# Substitutions in a minibinder against Deinococcus acyl-CoA-binding protein

The target is acyl-CoA-binding protein from Deinococcus: MTPFEQAQLDVKTLTRKPGVPELLQLYALYKQGSLGDVQGDRPRGFDLAGGAKFDAWAALSGTPPEQAQEEYVALVMKLRAAELSVMD

The starting binder is: SELSDEELYEIFKALFRSRPALFRLFASSGSPDFEEALENLLEYARYYRQTGRFEEFMAMLREVP

The two are predicted to dock like this:
Amino acid sequence: MTPFEQAQLDVKTLTRKPGVPELLQLYALYKQGSLGDVQGDRPRGFDLAGGAKFDAWAALSGTPPEQAQEEYVALVMKLRAAELSVMD
Amino acid sequence: SELSDEELYEIFKALFRSRPALFRLFASSGSPDFEEALENLLEYARYYRQTGRFEEFMAMLREVP
Repeated sequence: MTPFEQAQLDVKTLTRKPGVPELLQLYALYKQGSLGDVQGDRPRGFDLAGGAKFDAWAALSGTPPEQAQEEYVALVMKLRAAELSVMD
Repeated sequence: SELSDEELYEIFKALFRSRPALFRLFASSGSPDFEEALENLLEYARYYRQTGRFEEFMAMLREVP
């Protein structure tokens, strides 16, 4: 199992829901790491969540997939570490 | 300079009261809660503020019918 695959399991073990900025970054890094640069058009109409997801992924354009995977792993580790700090 | 979280909270609280359709976009399905919806809106605002796109975000909100 790759570190990227392990981090996808680990993010599900968080006991506190991350805020929207962290959720969008996790989504974007997952997509960039899996598919590369953003695909399709920004959602039309009043789809703020869909628009924000598109914007977050588009902001990573040009990032190599391997680097995005490493950043995804690092973000998951950071979020888990923050939970351990609060518990102490 | 940037608006503080408290300033955003007050602006968006007033916006929800004047524009019910906007409130419904952020409310939980089946169990609308004004303060939960307001926190959702504030979380998106924080994202666009920290990425330097806050004015684009406000323009999108103004387009909601």

Every structure and binding outcome here is a computed prediction, with no experimental measurement behind it.

## The binder's third helix and its surroundings

Problem: Is a binder mutant with E to L at position 43, L to I at 61 and P to D at 65 better, worse or tied?

Solution: Worse, by prediction, so the starting binder remains the current lead. Binder E43 rests against target V20 and hydrogen-bonds to its backbone, while binder L61 and P65 make no lasting contact. The mutant cannot be placed reliably, but leucine's inability to form that bond is a plausible cause.

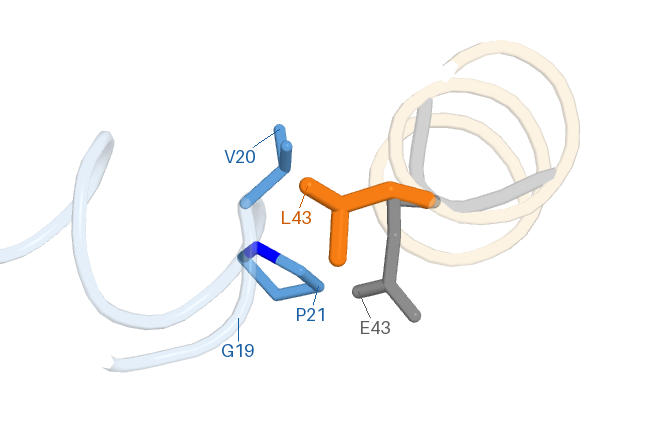
E to L at position 43, overlaid on the earlier pose, with the old side chain gray, the new one orange and target G19, V20 and P21 blue. These views use one predicted model apiece and draw its polar contacts as dashes; the text follows the consensus of the predictions, so the two can differ.

Problem: Gain, loss or no change from S to G at position 31?

Solution: No predicted change, and the lead stays. Binder S31 lies in a loop with no stable hold on the target, so it presumably has little to lose. The mutant's placement is uncertain.

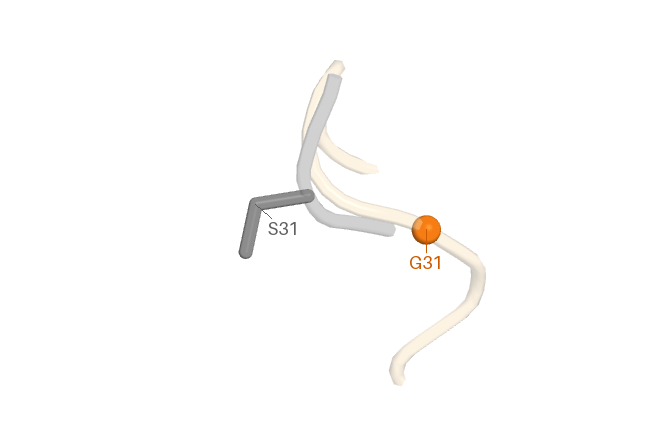
S to G at position 31, with no target residue close enough to draw.

Problem: Would ordering Y to F at position 47, Y to W at 48 and E to W at 63 give me a better binder?

Solution: No, a worse one is predicted. Binder Y47 lies against target P21 and L24, binder Y48 meets target A52 and hydrogen-bonds to D55, and binder E63 has no regular partner. Losing the hydroxyl at 48 may matter, but the mutant has no dependable pose and no substitution is isolated.

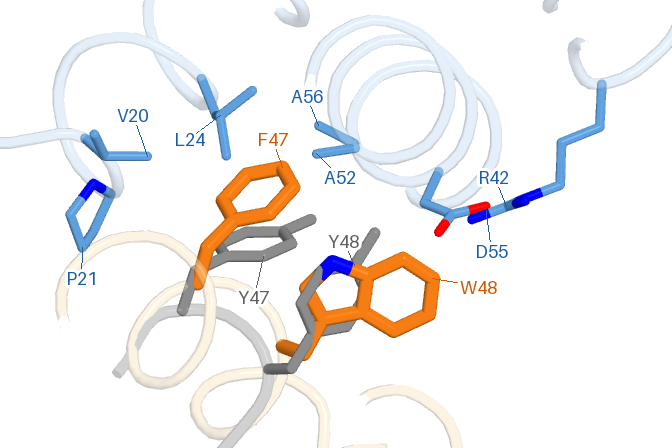
Y to F at position 47 and Y to W at 48, overlaid on the earlier pose near target P21, L24, A52 and D55.

Problem: Would L to M at position 25, M to H at 60 and E to D at 63 be worth keeping?

Solution: Not especially; predicted binding barely changes, and they are dropped. Binder L25 contacts target F46, binder M60 grazes target R42 and F46, and binder E63 is unengaged. Methionine preserves the greasy character at 25, which may explain the tolerance, though the new contacts are unresolved.

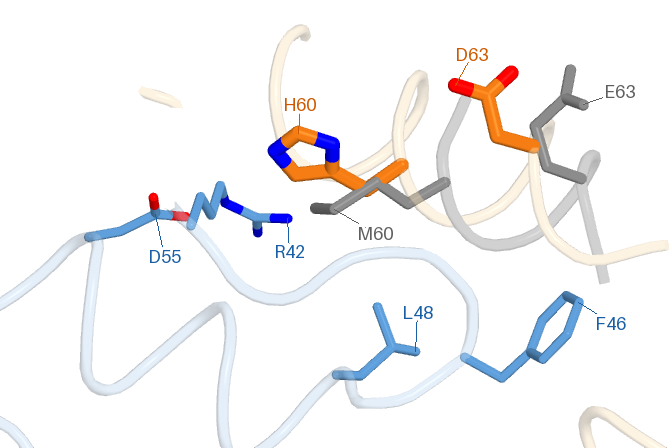
M to H at position 60 and E to D at 63, with target R42, F46, L48 and D55.

Problem: Could E to N at position 43 weaken the interaction?

Solution: Yes, it is predicted to weaken it. This lone substitution shows that binder position 43 matters. Asparagine is shorter than glutamate and uncharged, so it may fail to reach the backbone of target V20, although no trustworthy pose confirms this.

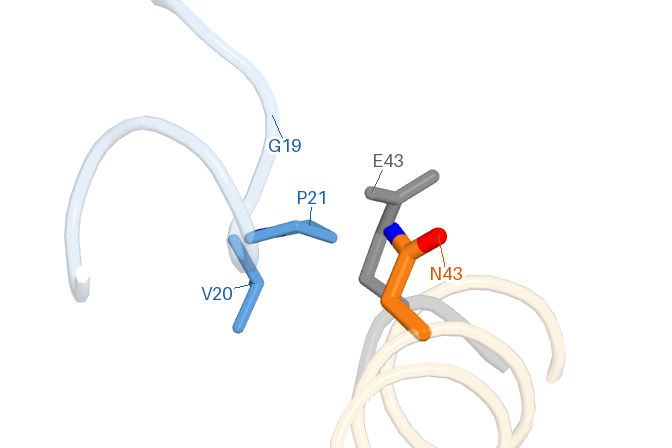
E to N at position 43, beside target G19, V20 and P21.

Problem: Does T to I at position 51 weaken binding?

Solution: No, it strengthens predicted binding, and this mutant becomes the current lead. Neither side chain holds a consistent target contact, so contacts do not explain the gain. Isoleucine generally suits a helix better than threonine and may steady the binder's third helix.

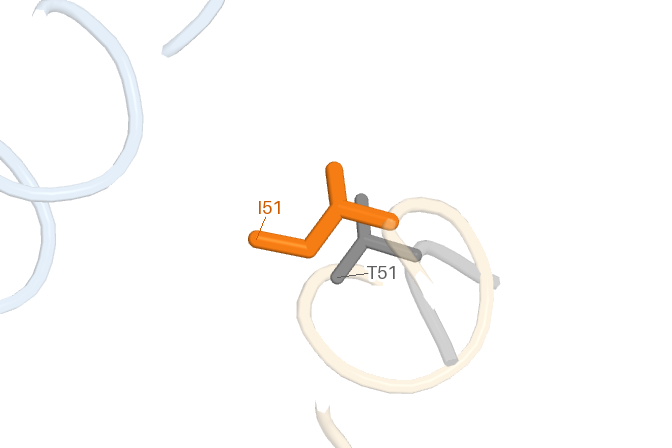
T to I at position 51, with no target residue within drawing range.

Problem: Better, worse or a tie for N to M at position 40, E to Q at 43 and Y to E at 48?

Solution: Far worse in the prediction, with no reliable pose. In the lead, binder N40 skims target V20, binder E43 rests on it, and binder Y48 contacts target A52 and hydrogen-bonds to D55. Glutamate at 48 removes the ring and would bring a negative charge near that aspartate, a likely contributor.

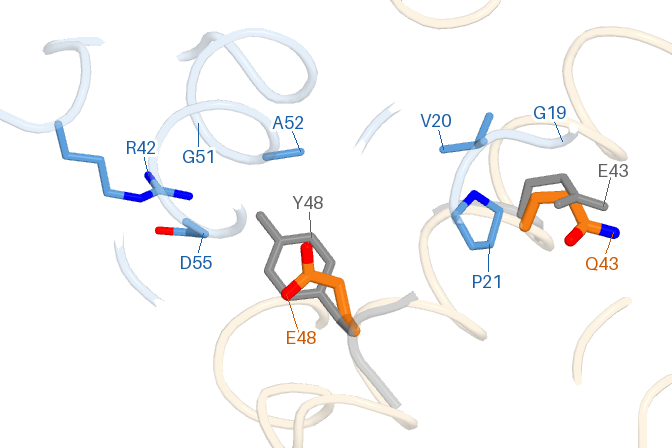
E to Q at position 43 and Y to E at 48, overlaid on the earlier pose near target V20, A52 and D55.

Problem: Gain, loss or no change from N to R at position 40, Y to F at 44 and Y to F at 47?

Solution: No change is predicted, so the lead stands. Binder R40 loses a faint contact with target V20. Binder F44 keeps target V20 and A52 but trades A49 for L48, while binder F47 keeps target P21, L24 and A56 and adds A52. Binder I51 also reaches target D55 and A59. Neither tyrosine hydroxyl appears essential on this largely nonpolar surface.

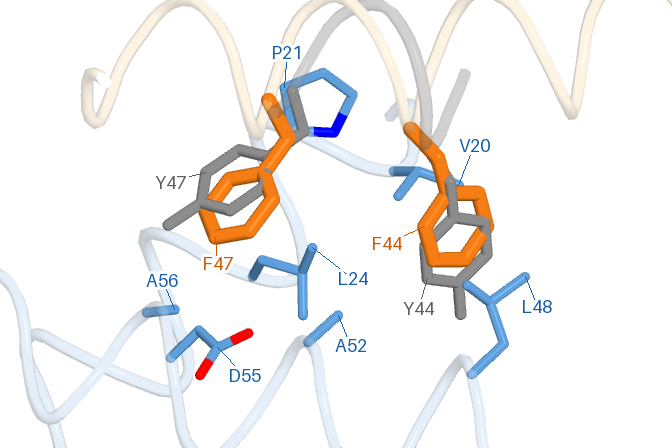
Y to F at positions 44 and 47, with target V20, P21, L24, L48 and A52.

## The binder's third and fourth helices

Problem: Would ordering R to N at position 53, F to V at 57 and L to M at 61 give me a better binder?

Solution: No, the predicted binder is far worse and has no clear placement. Binder R53 forms a salt bridge with target D55, despite sitting near the like-charged target R42. Binder F57 brushes target L48, and binder L61 has no persistent contact. Losing the bridge or shrinking the aromatic side chain could each be responsible.

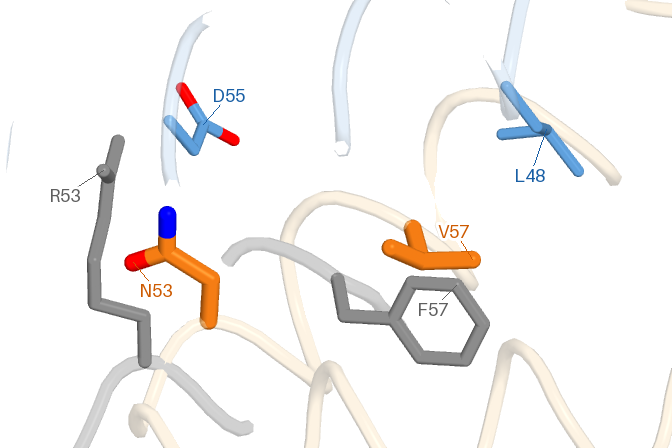
R to N at position 53 and F to V at 57, with target L48 and D55.

Problem: If S to E at position 18, S to A at 29 and Y to A at 47 were adopted, would they be worth keeping?

Solution: Yes, predicted binding improves greatly, and all three enter the current lead. Binder positions 18 and 29 have no lasting target contact before or after. Binder Y47 covers target P21, L24 and A56, whereas its alanine replacement meets V20 and P21. Binder I51 now settles against target D55, A56 and A59, although binder L25 loosens from target F46 and binder Y44 leaves target A49. A smaller residue at 47 may let the helix seat closer, but that substitution is not tested alone.

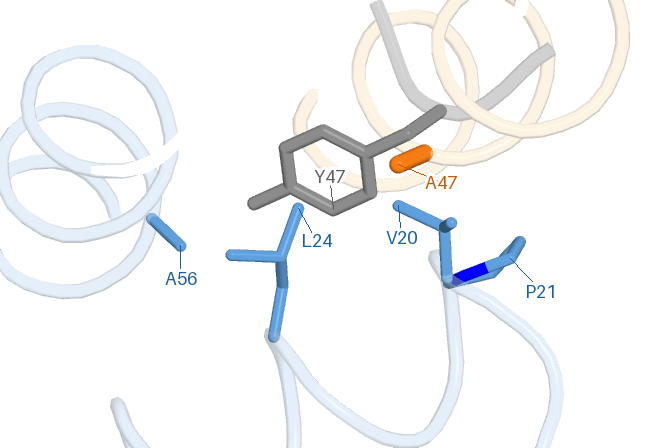
Y to A at position 47, with target V20, P21, L24 and A56.

Problem: Could L to I at position 25, E to P at 56 and M to E at 60 weaken the interaction?

Solution: Unlikely; it is expected to stay similar, and the lead is unchanged. Binder I25 firms up a light contact with target F46 and adds L48. Binder E60 replaces methionine's glancing contacts with a salt bridge to target R42 and closer contact with F46. Binder position 56 stays unengaged, and binder P65 loses target F46. The added contacts bring no net benefit.

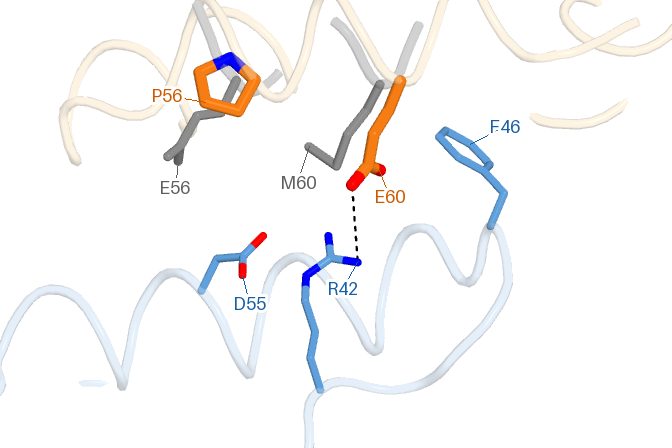
M to E at position 60 and E to P at 56, with target R42, F46 and D55.

Problem: Does combining E to K at position 43, Y to F at 48 and Q to N at 50 weaken binding?

Solution: Yes, predicted binding falls sharply. Lysine reverses the charge of binder E43, which hydrogen-bonds to the target V20 backbone, and phenylalanine lacks the hydroxyl that binder Y48 offers target D55. Binder Q50 only grazes target P21 and Q25. The mutant's pose is unresolved, but losing these hydrogen bonds is a reasonable explanation.

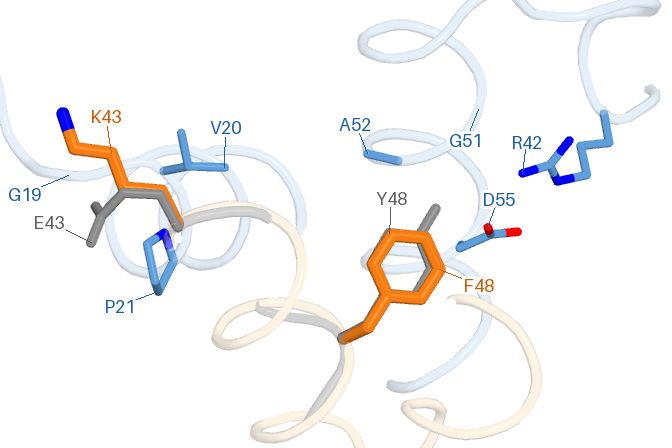
Y to F at position 48 and E to K at 43, overlaid on the earlier pose near target V20, A52 and D55.

## The rim and centre of the interface

Problem: Better, worse or a tie for S to E at position 28, E to R at 39 and N to L at 40?

Solution: Better, as computed, and all three join the current lead. None of the old side chains engages the target consistently, and among the new ones only binder L40 brushes target V20. That nonpolar touch may help, but the contacts explain little of the gain.

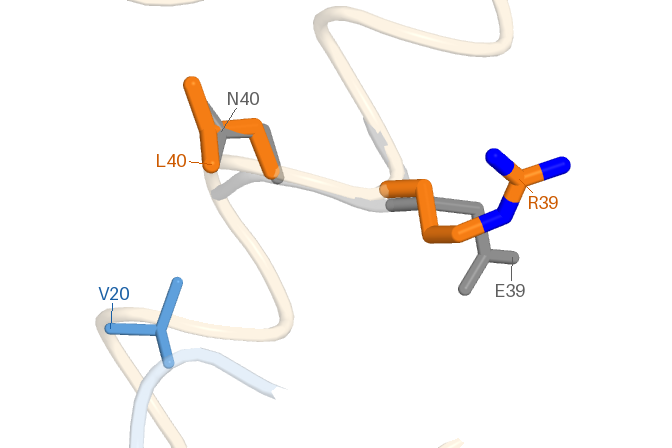
N to L at position 40 and E to R at 39, with target V20.

Problem: Gain, loss or no change from I to E at position 11, M to E at 60 and L to V at 61?

Solution: A large predicted loss. Binder M60 skims target R42 and F46, whereas glutamate bridges to the first and lies against the second. Binder positions 11 and 61 have no regular target contact either way. Changing these hydrophobic residues might disturb the binder's fold, but the interface contacts do not explain the loss.

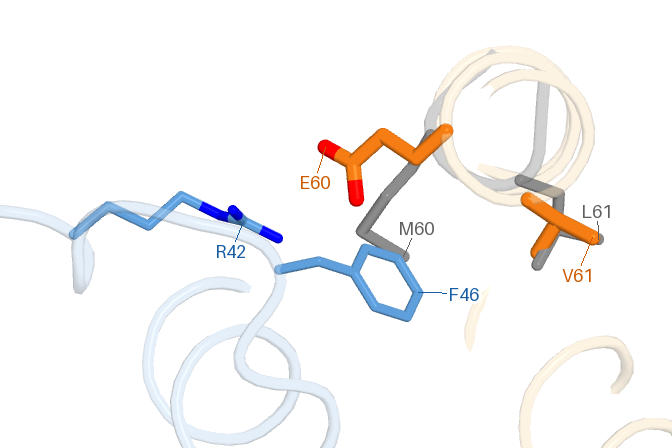
M to E at position 60 and L to V at 61, with target R42 and F46.

Problem: Would ordering M to E at position 60 alone give me a better binder?

Solution: No, a far worse one is predicted, even though a salt bridge to target R42 replaces methionine's light contacts. Binder Y44 gains target A49 and binder F57 gains target L48, while binder A47 loses target V20. The binder may shift unfavourably, or stripping water from the charge may cost more than the bridge repays. The same substitution ties in an earlier combination, so its cost seems to depend on context.

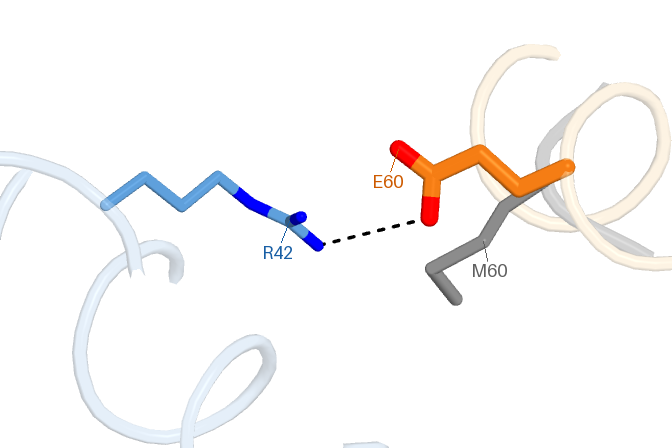
M to E at position 60, with target R42.

Problem: Would F to Q at position 26, Y to E at 44 and Y to W at 48 be worth keeping?

Solution: No, predicted binding declines steeply, and no convincing pose emerges. Binder F26 covers target L48, binder Y44 spans target V20, L48 and A52, and binder Y48 hydrogen-bonds to target D55 and the A52 backbone. Polar replacements probably suit this greasy patch poorly, and tryptophan lacks the tyrosine hydroxyl. Their separate effects are unknown.

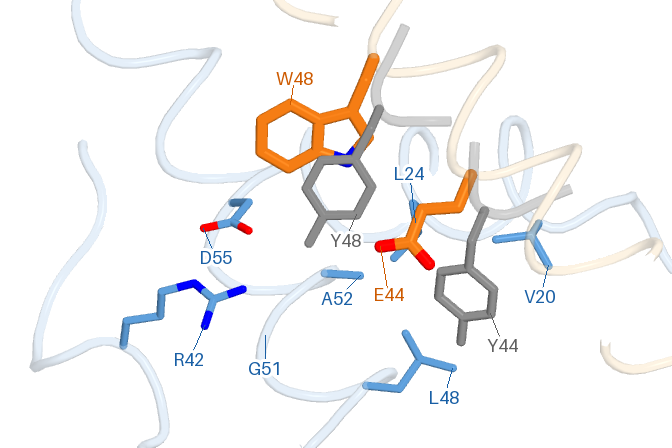
Y to E at position 44 and Y to W at 48, overlaid on the earlier pose near target V20, L48, A52 and D55.

Problem: Could D to T at position 33, R to K at 53 and L to V at 61 weaken the interaction?

Solution: Yes, weaker binding is predicted. Binder R53 lightly contacts target D55, A58 and A59, while lysine grazes only D55. Binder positions 33 and 61 remain unengaged, and binder Y44 gains target A49. Arginine's broader reach may help, but such faint contacts cannot settle the cause.

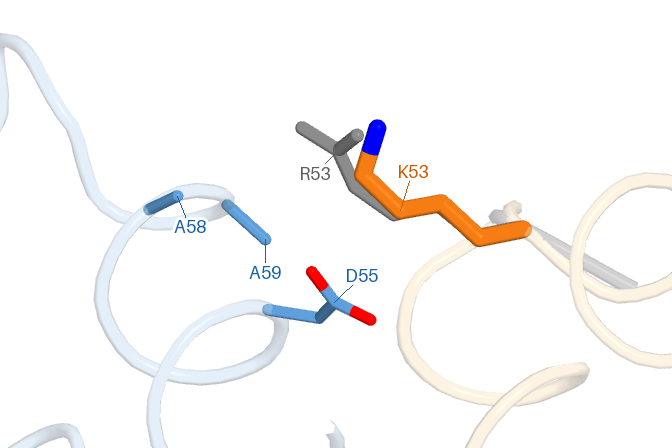
R to K at position 53, with target D55, A58 and A59.

## The whole interface

The best design overall is: SELSDEELYEIFKALFRERPALFRLFAEAGSPDFEEALRLLLEYARAYRQIGRFEEFMAMLREVP

It carries S to E at positions 18 and 28, S to A at 29, E to R at 39, N to L at 40, Y to A at 47 and T to I at 51. Its predicted binding is far better than the starting binder's, and its interface is modelled with confidence.

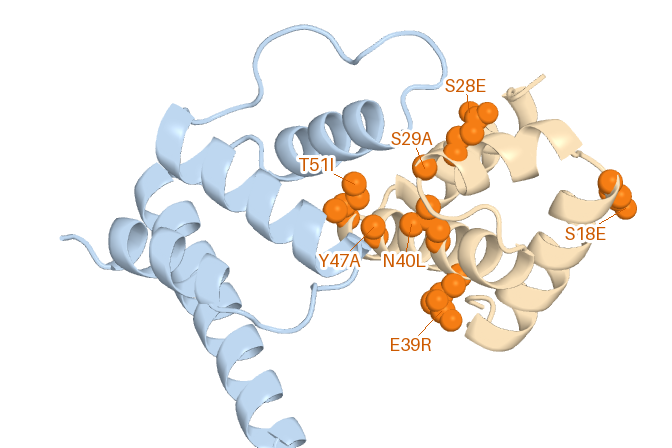
The final complex, with the target pale blue, the binder pale orange and side chains that differ from the start as orange spheres.

The predictions favor a binder whose third helix lays nonpolar side chains across the target, flanked by hydrogen bonds. They favor glutamate at binder position 43 for the target V20 backbone, and tyrosine at 48 for target A52 and D55. Binder position 44 suits an aromatic ring against target V20, L48 and A52. Isoleucine at 51 helps on its own and ultimately meets target D55, A56 and A59, while a small alanine at 47, facing target V20 and P21, belongs to the most beneficial combination. Alongside, binder F26 covers target L48, and binder V64 and P65 cover target F46.

The predictions disfavor replacing binder E43 and, on evidence from combined substitutions, replacing binder Y48 or R53 or making positions 26 and 44 polar. They also favor methionine over glutamate at binder position 60, where an added salt bridge to target R42 never improves predicted binding.